# Fitting a nanobody to a DUF2807 domain-containing protein

How do you cover a hydrophobic patch without stranding the charged and polar groups around it? That is the problem at this site on a DUF2807 domain-containing protein from Bacteroidota, where phenylalanine, proline and isoleucine side chains lie among aspartates, serines and threonines. All structures and binding outcomes here are computed predictions, not measurements.

Target: MRKQLYLFATLLVILSGCSKENELKKSVMIYDPEFIDLPVYSEWGYNTFGAYYDREVFISDDITVPAKVVVSDGAMSFVLNGHKGAYYYYDESNRMNLTLRLPGFTPDSYSDMIILNDTVFDLTNPDCQVVVESAGNPINTFSIISGAFQFKRAQNLLVDKQQVEVILSGYFELKALINGQPVTISDGRFDVGIGPDNFYIY

Starting nanobody: QVQLVESGGGLVQPGGSLRLSCAASGFTFSNAVMNWYRQVPGQGLEWVTSILRKGSALYADSVKGRFTVSRDNPKSTVSLQMNSLKPEDTGVYYCMAIDTDLGLDRHWGQGTQVTVSS

This is the structural model for those sequences.
Amino acid sequence: MRKQLYLFATLLVILSGCSKENELKKSVMIYDPEFIDLPVYSEWGYNTFGAYYDREVFISDDITVPAKVVVSDGAMSFVLNGHKGAYYYYDESNRMNLTLRLPGFTPDSYSDMIILNDTVFDLTNPDCQVVVESAGNPINTFSIISGAFQFKRAQNLLVDKQQVEVILSGYFELKALINGQPVTISDGRFDVGIGPDNFYIY
Amino acid sequence: QVQLVESGGGLVQPGGSLRLSCAASGFTFSNAVMNWYRQVPGQGLEWVTSILRKGSALYADSVKGRFTVSRDNPKSTVSLQMNSLKPEDTGVYYCMAIDTDLGLDRHWGQGTQVTVSS
């Protein structure tokens, strides 16, 4: 039993008290020194994500938790909610969502997200679907050339010995055609908490 | 005391089948996410499949359509049916449990050797 691993998990639990739970639900944006426009990759539940969308960024804001899970129609959807552009302030035309949809996979609660630990999805596989929304509308001419979506880590967050969230952390990248034009989403990373408030079953 | 004991490994020809089993004790099996990993010679641990308490499962791309994971909660066992085996499936297969209710991180078995060779 590794005390160092339990110490890190215990530290996260201690920081997630009632008042601190509200603070931890907000983003903690720490920029990556190697990718200065993107958040650092972390496994601490900072509620951030970022990627390059061609020459622009696709990035989480600091107002809300930038992810959710939706289970409907016999599938799970993992949704990253963000914006295109390095400096956003209340511009709905720049809103962008990226969804990984897994048909045939139907978790029953947010605690089941622990299953994603150490998983990698080939985005060209027909058992995966990727949906991109821009300004609230799906991009109908979006097709995947290549890509992967990795859940490098899934971890329980405990507060007072009670599970509060599953922290999902990982990487993503893809190449796609939008209206016949190649688009690259590169160097994608995320670190988000999934709990009762952002897990939906319909 | 948590224990996971794998069985059912062996030597099989390409195209053959094996069924692995993992017997669990010392925790509430019905609350756990159960996993299979493999150690391929010359490579690190590779995730193979995972199964939720109610039977919904995920598979690595390399084994989809060939492997089927199942669980028997009353008997505290998880099984891996491996069909159409290939030489690249050779490795030590480990059962791993994650208990979502108790904050335990992971529990590993000792592994069972699978060898696919003509």

Numbering is sequential along each chain, with no antibody scheme, and residues belong to the binder unless marked as the target's. At the start, Val33, Leu52, Leu58 and Ile98 together cover target Phe105, Pro107, Ile114 and Ile115, while Arg53 and Lys54 pair with target Asp112 and Asp108. Each trial is compared with the parent, meaning the best design so far.

## 1. Val33Leu/Ser50Asp

The predicted outcome of Val33Leu/Ser50Asp is a loss of binding. In the parent, Val33 in CDR1 rests against target Ile114 and Ile115, and Ser50 in CDR2 also meets that Ile115. The variant cannot be placed reliably. Extra bulk or a carboxylate beside a hydrophobic surface could be responsible, and both edits are dropped.

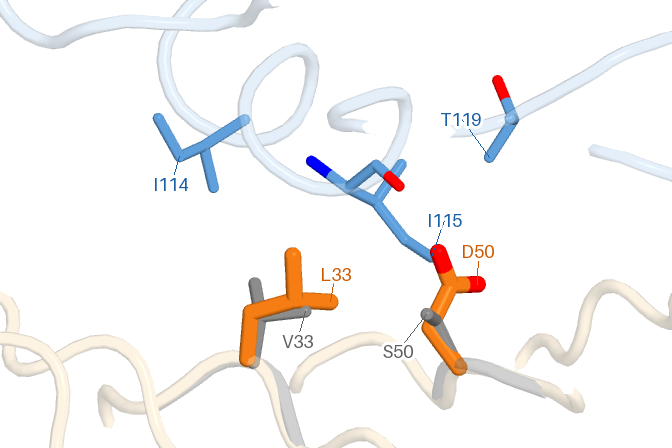
Val33Leu/Ser50Asp laid onto the parent's pose, with old side chains gray, new ones orange, and target Ile114, Ile115 and Thr119 blue. Dashes in these pictures mark polar contacts in a single prediction; the text follows the consensus of the predictions, so the two can differ.

## 2. Gly103Arg

Under Gly103Arg, modelled binding is worse. Gly103 in CDR3 only grazes target Leu158, and the arginine variant has no trustworthy placement. A long, charged side chain may be hard to accommodate here. The parent stays.

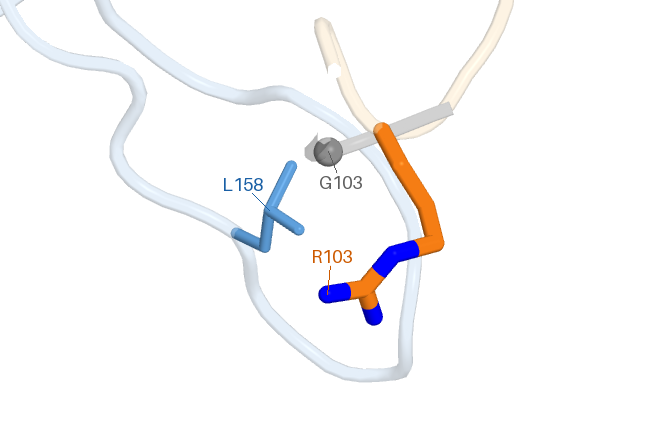
Gly103Arg beside target Leu158.

## 3. Ala32Tyr

Predicted affinity after Ala32Tyr stands far above the parent's. Neither residue at this CDR1 position makes a persistent target contact, so direct contacts do not explain the gain.

Elsewhere, Ser56 gains a hydrogen bond to target Thr106, and Thr100 settles against target Asp112 and hydrogen-bonds to it. Val33 loses its contacts with target Ile114 and Ile115, and Tyr37 its bond to target Asp118. The tyrosine may act indirectly, by changing how the loops sit. It is carried forward.

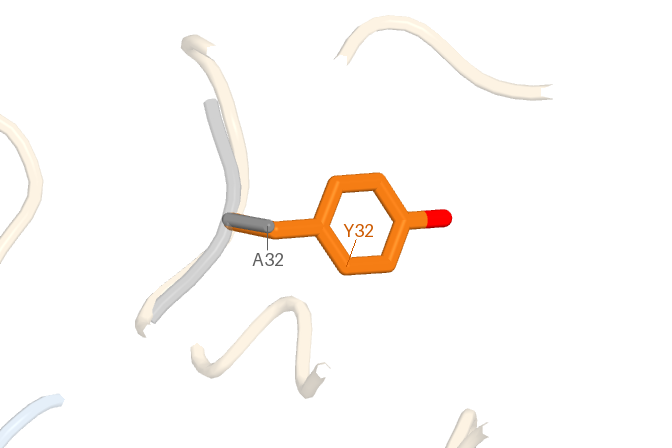
Ala32Tyr, with the old binder laid onto the new pose and no target residue near enough to draw.

## 4. Ser56Leu/Ala57Met

Ser56Leu/Ala57Met is predicted to reduce affinity sharply. Ser56 in CDR2 hydrogen-bonds to the backbone of target Gly104 and Thr106 and to that threonine's side chain, while Ala57 skims target Gly104 and Phe105. The variant gives no dependable complex. Losing the serine hydroxyl is a plausible cause, though methionine may contribute. Neither edit is kept.

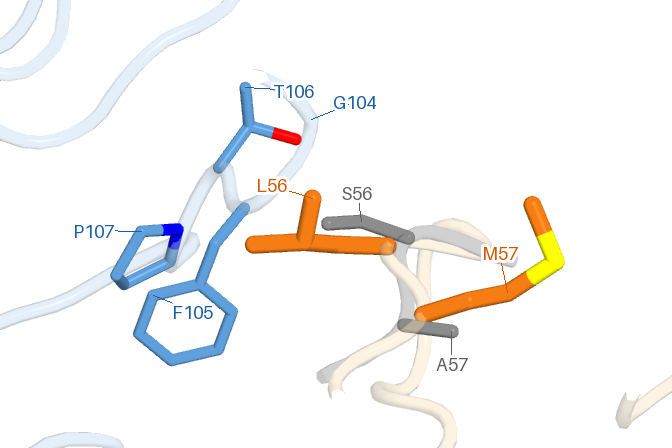
Ser56Leu/Ala57Met laid onto the parent's pose, beside target Gly104, Phe105, Thr106 and Pro107.

## 5. Ala57Ile

The computed outcome of Ala57Ile is essentially no change in binding. Like alanine, isoleucine only brushes target Gly104 and Phe105. There seems to be room for a larger side chain but little for it to grip, so Ala57 stays.

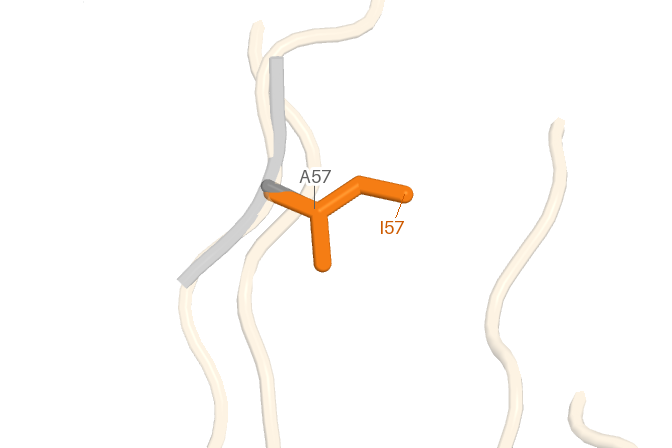
Ala57Ile, with no target residue close enough to be drawn.

## 6. Ile98Leu

Under Ile98Leu, predicted binding is about the same. Ile98 in CDR3 lightly touches target Ile114, and leucine reaches both target Ile114 and Ile115, just as faintly. Moving the branch point apparently buries little extra surface, and the parent is retained.

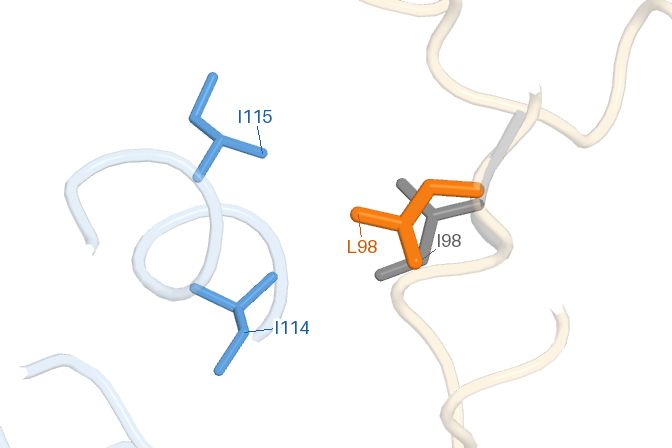
Ile98Leu near target Ile114 and Ile115.

## 7. Lys54Phe

Expected affinity after Lys54Phe falls far below the parent's. Lys54 in CDR2 makes only glancing contact with target Asp108 in this parent. Phenylalanine presses against that aspartate, the pose shifts, and Thr100 loses its packing against target Asp112. Replacing a positive charge with a nonpolar ring probably suits this acidic edge poorly, since the ring displaces water without offering the carboxylate a partner. Lys54 stays.

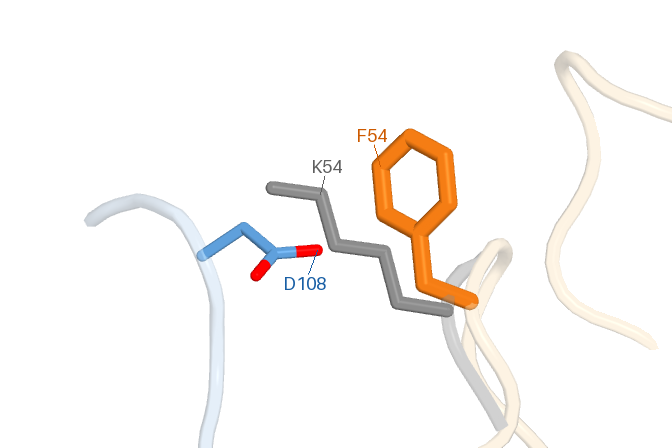
Lys54Phe beside target Asp108.

## 8. Leu58Ser/Leu104Ile

Leu58Ser/Leu104Ile is modelled as a strongly affinity-reducing change. Leu58 in CDR2 lies against target Phe105 and Phe121, whereas Leu104 in CDR3 scarcely reaches target Asn156. The variant's binding mode is unresolved. Taking leucine away from the aromatic rings looks the likelier cause, but the edits are not tested separately. Both are discarded.

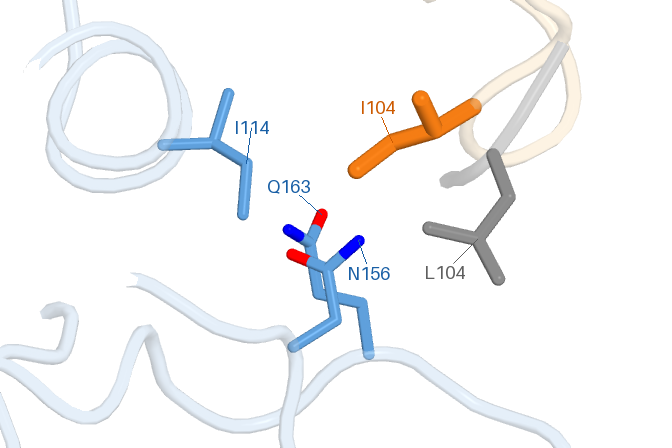
Leu104Ile laid onto the parent's pose, with target Ile114, Asn156 and Gln163.

## 9. Arg106Lys

The predicted result of Arg106Lys is no real change in binding. Arg106 in CDR3 has only marginal contact with target Ile114, and lysine keeps the charge without finding a lasting partner. The position seems peripheral in this pose, and the parent stands.

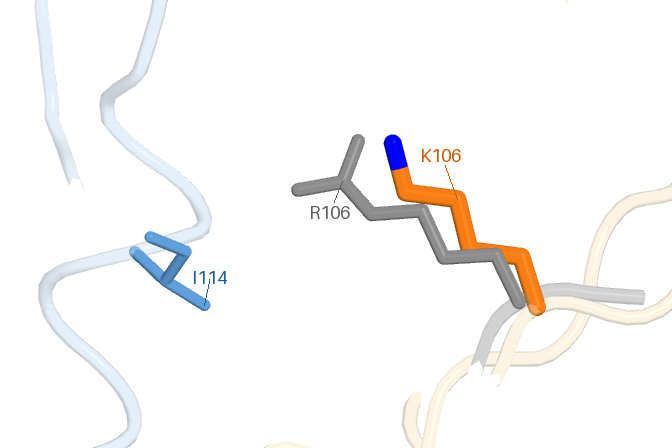
Arg106Lys near target Ile114.

## 10. Ser56Pro

Under Ser56Pro, computed binding is far worse. Proline has neither a hydroxyl nor a backbone NH to sustain serine's hydrogen bonds with target Gly104 and Thr106, and it also constrains the loop. No reliable pose emerges. Together with trial 4, this suggests that those bonds matter. Ser56 stays.

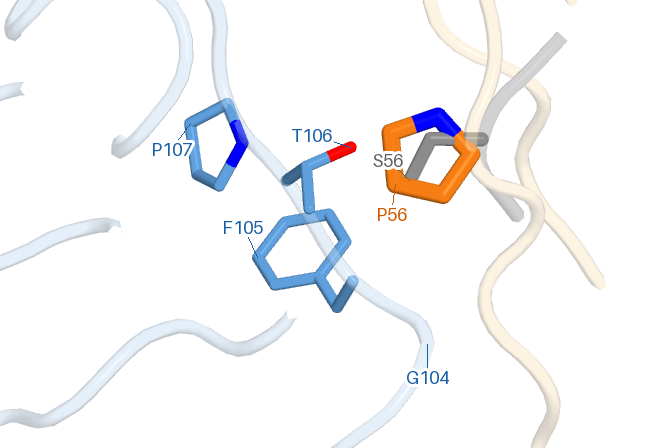
Ser56Pro laid onto the parent's pose, beside target Gly104, Phe105, Thr106 and Pro107.

## 11. Leu52Ala

Predicted affinity after Leu52Ala stands far below the parent's. Leu52 in CDR2 nestles against target Phe105 and Pro107, and the alanine variant cannot be positioned with confidence. A methyl group is probably too short to fill that hydrophobic space, and the edit is dropped.

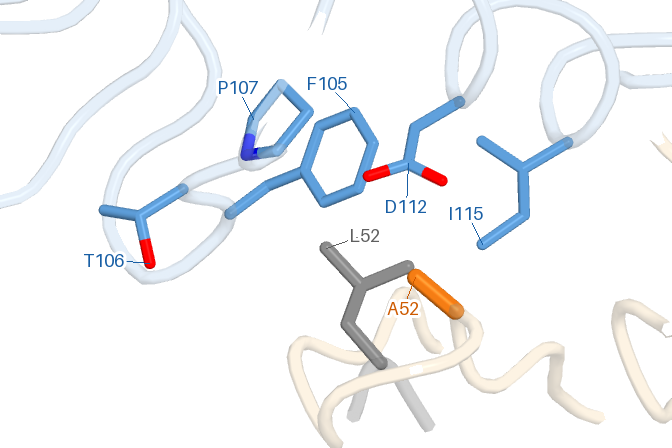
Leu52Ala with target Phe105, Thr106, Pro107, Asp112 and Ile115.

## 12. Ser50Asn

Ser50Asn is an affinity-reducing change in the prediction. Serine just reaches target Ile115, and asparagine makes fuller contact with it. However, framework Asp61 loses its hydrogen bond to the backbone of target Asp122, and Lys64 its contact with target Asp127. A polar amide against isoleucine may be poor compensation, so more local contact need not help. Ser50 stays.

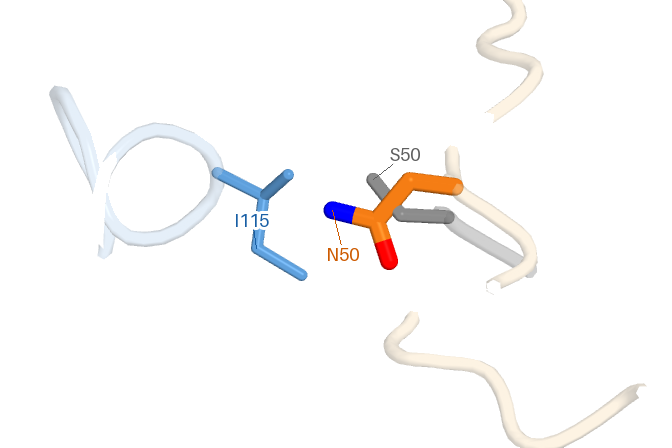
Ser50Asn beside target Ile115.

## 13. Leu52Phe

The modelled outcome of Leu52Phe is a large loss of binding. Leucine's fit against target Phe105 and Pro107 gives way to an uncertain pose. Since alanine also fares badly, the position appears to select for size and shape as well as hydrophobicity. Leu52 is retained.

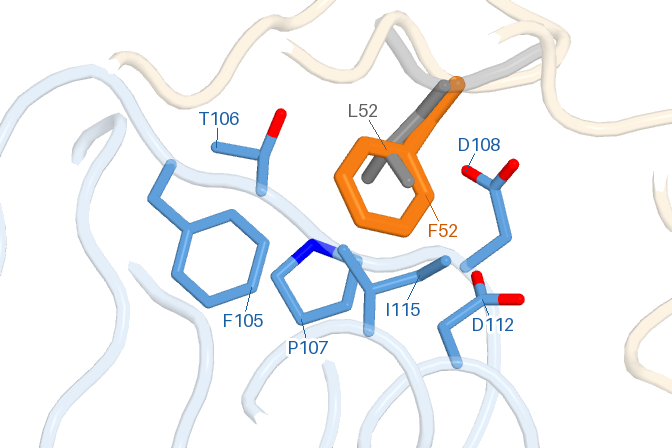
Leu52Phe among target Phe105, Pro107, Asp108, Asp112 and Ile115.

## 14. Asp101Lys

Under Asp101Lys, predicted binding is better. Asp101 in CDR3 hydrogen-bonds to target Ser111. Lysine only skims target Ser109, Ser111 and Gln163, but neighbouring Thr100 picks up a hydrogen bond to target Ser111. Reversing the charge plausibly suits a surface carrying target Asp108 and Asp112, although the lysine forms no salt bridge in this model. The edit is carried forward.

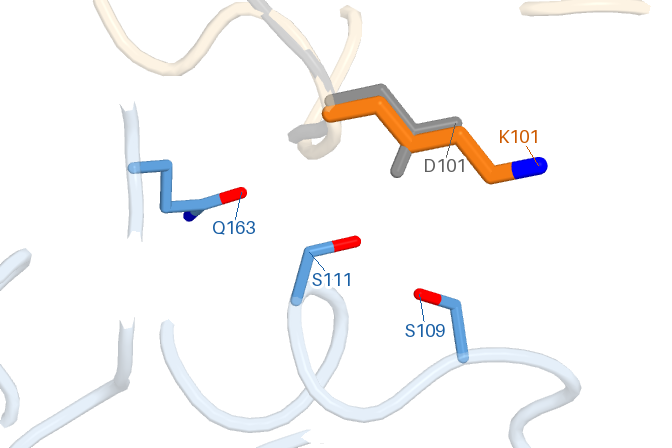
Asp101Lys with target Ser109, Ser111 and Gln163.

## 15. Ile98Leu

Computed affinity after Ile98Leu, now on the Lys101 background, is about level with the parent's. Ile98 has no consistent target contact here, and leucine again only grazes target Ile114 and Ile115. Such light contact seems to add little, so Ile98 stays.

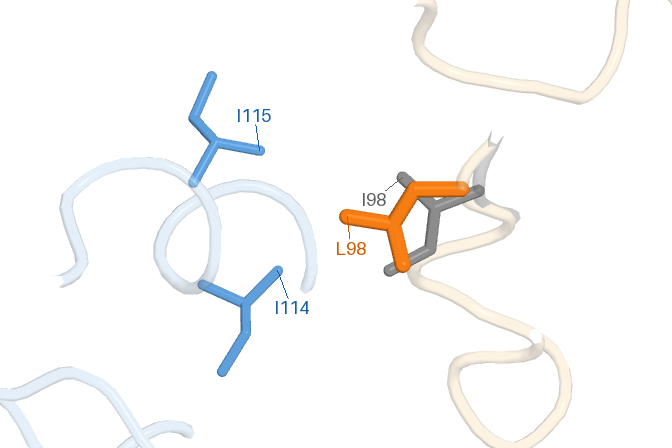
Ile98Leu beside target Ile114 and Ile115.

## 16. Gly103Asn/Asp105Pro

Gly103Asn/Asp105Pro is predicted to enhance affinity. Where glycine hardly meets target Asn156, Asn103 hydrogen-bonds to it, and Thr100 gains a backbone hydrogen bond to target Ser111. Position 105, also in CDR3, has no stable target contact before or after.

A compact, neutral amide may fit where arginine did not, while proline could stiffen the loop or help by removing a negative charge. The credit cannot be divided, and both edits are carried forward.

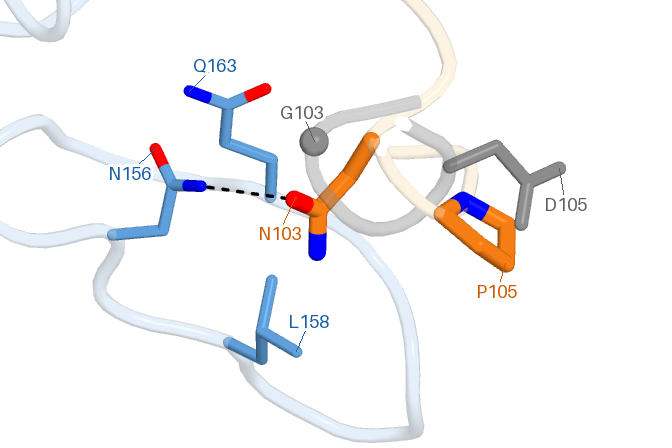
Gly103Asn/Asp105Pro with target Asn156, Leu158 and Gln163.

## 17. Val33Arg/Lys101Ser

The predicted outcome of Val33Arg/Lys101Ser is a large loss of binding. In this parent, Val33 rests on target Ile115, while Lys101 forms a salt bridge with target Asp108 and lies along target Ser109. Arg33 keeps the isoleucine contact and adds a salt bridge to target Asp112 and a hydrogen bond to target Ser111. Ser50 and Leu52 also gain packing.

Against that, Ser101 only brushes target Asn156 and Leu158, and Thr100 loses hydrogen bonds to target Ser111 and Asp112. Arginine may compete for Thr100's partners, and losing the lysine's salt bridge may cost as well. Neither edit is kept.

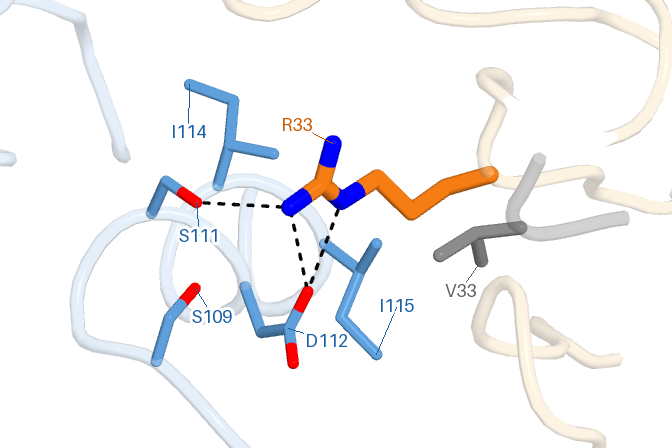
Val33Arg with target Ser109, Ser111, Asp112, Ile114 and Ile115.

## The resulting design and what the target wants

The best design is the one from trial 16, carrying Ala32Tyr/Asp101Lys/Gly103Asn/Asp105Pro. It is predicted to bind far better than the start, with a confidently modelled interface.

Final nanobody: QVQLVESGGGLVQPGGSLRLSCAASGFTFSNYVMNWYRQVPGQGLEWVTSILRKGSALYADSVKGRFTVSRDNPKSTVSLQMNSLKPEDTGVYYCMAIDTKLNLPRHWGQGTQVTVSS

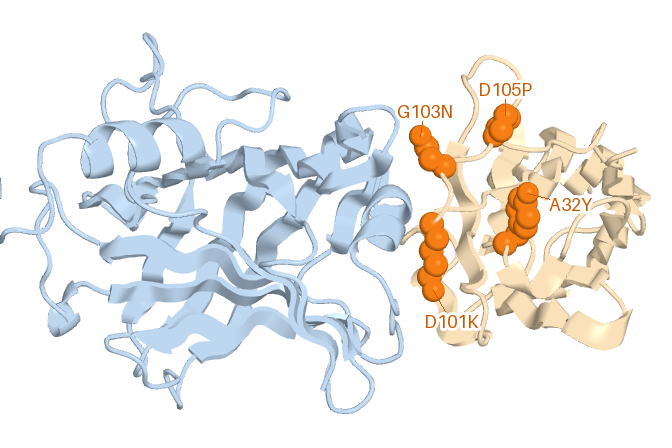
The whole final complex, with the target pale blue, the binder pale orange and side chains that differ from the start as orange spheres.

The predictions favor a closely fitted aliphatic centre: Leu52 against target Phe105 and Pro107, Leu58 against target Phe105 and Phe121, and Val33 against target Ile115. The framework extends the interface, with Trp47 on target Thr119 and Asp61 bonded to the backbone of target Asp122.

Around that centre, they favor small hydrogen-bonding side chains: Ser56 for target Thr106, Thr100 for target Ser111 and Asp112, and Asn103, introduced together with Pro105, for target Asn156. The acidic edge suits positive charge, with Arg53 pairing with target Asp108 and Asp112, Lys101 with target Asp108, and Lys54 retained. Tyr32 is strongly favored despite having no steady contact of its own, while the conservative or hydrophobic swaps tried singly at 57, 98 and 106 make little difference.

The predictions disfavor shrinking or enlarging Leu52, replacing Ser56, and putting phenylalanine at 54, asparagine at 50 or arginine at 103. Larger residues at 33, aspartate at 50 and serine at 58 also look risky, though that evidence comes only from paired edits.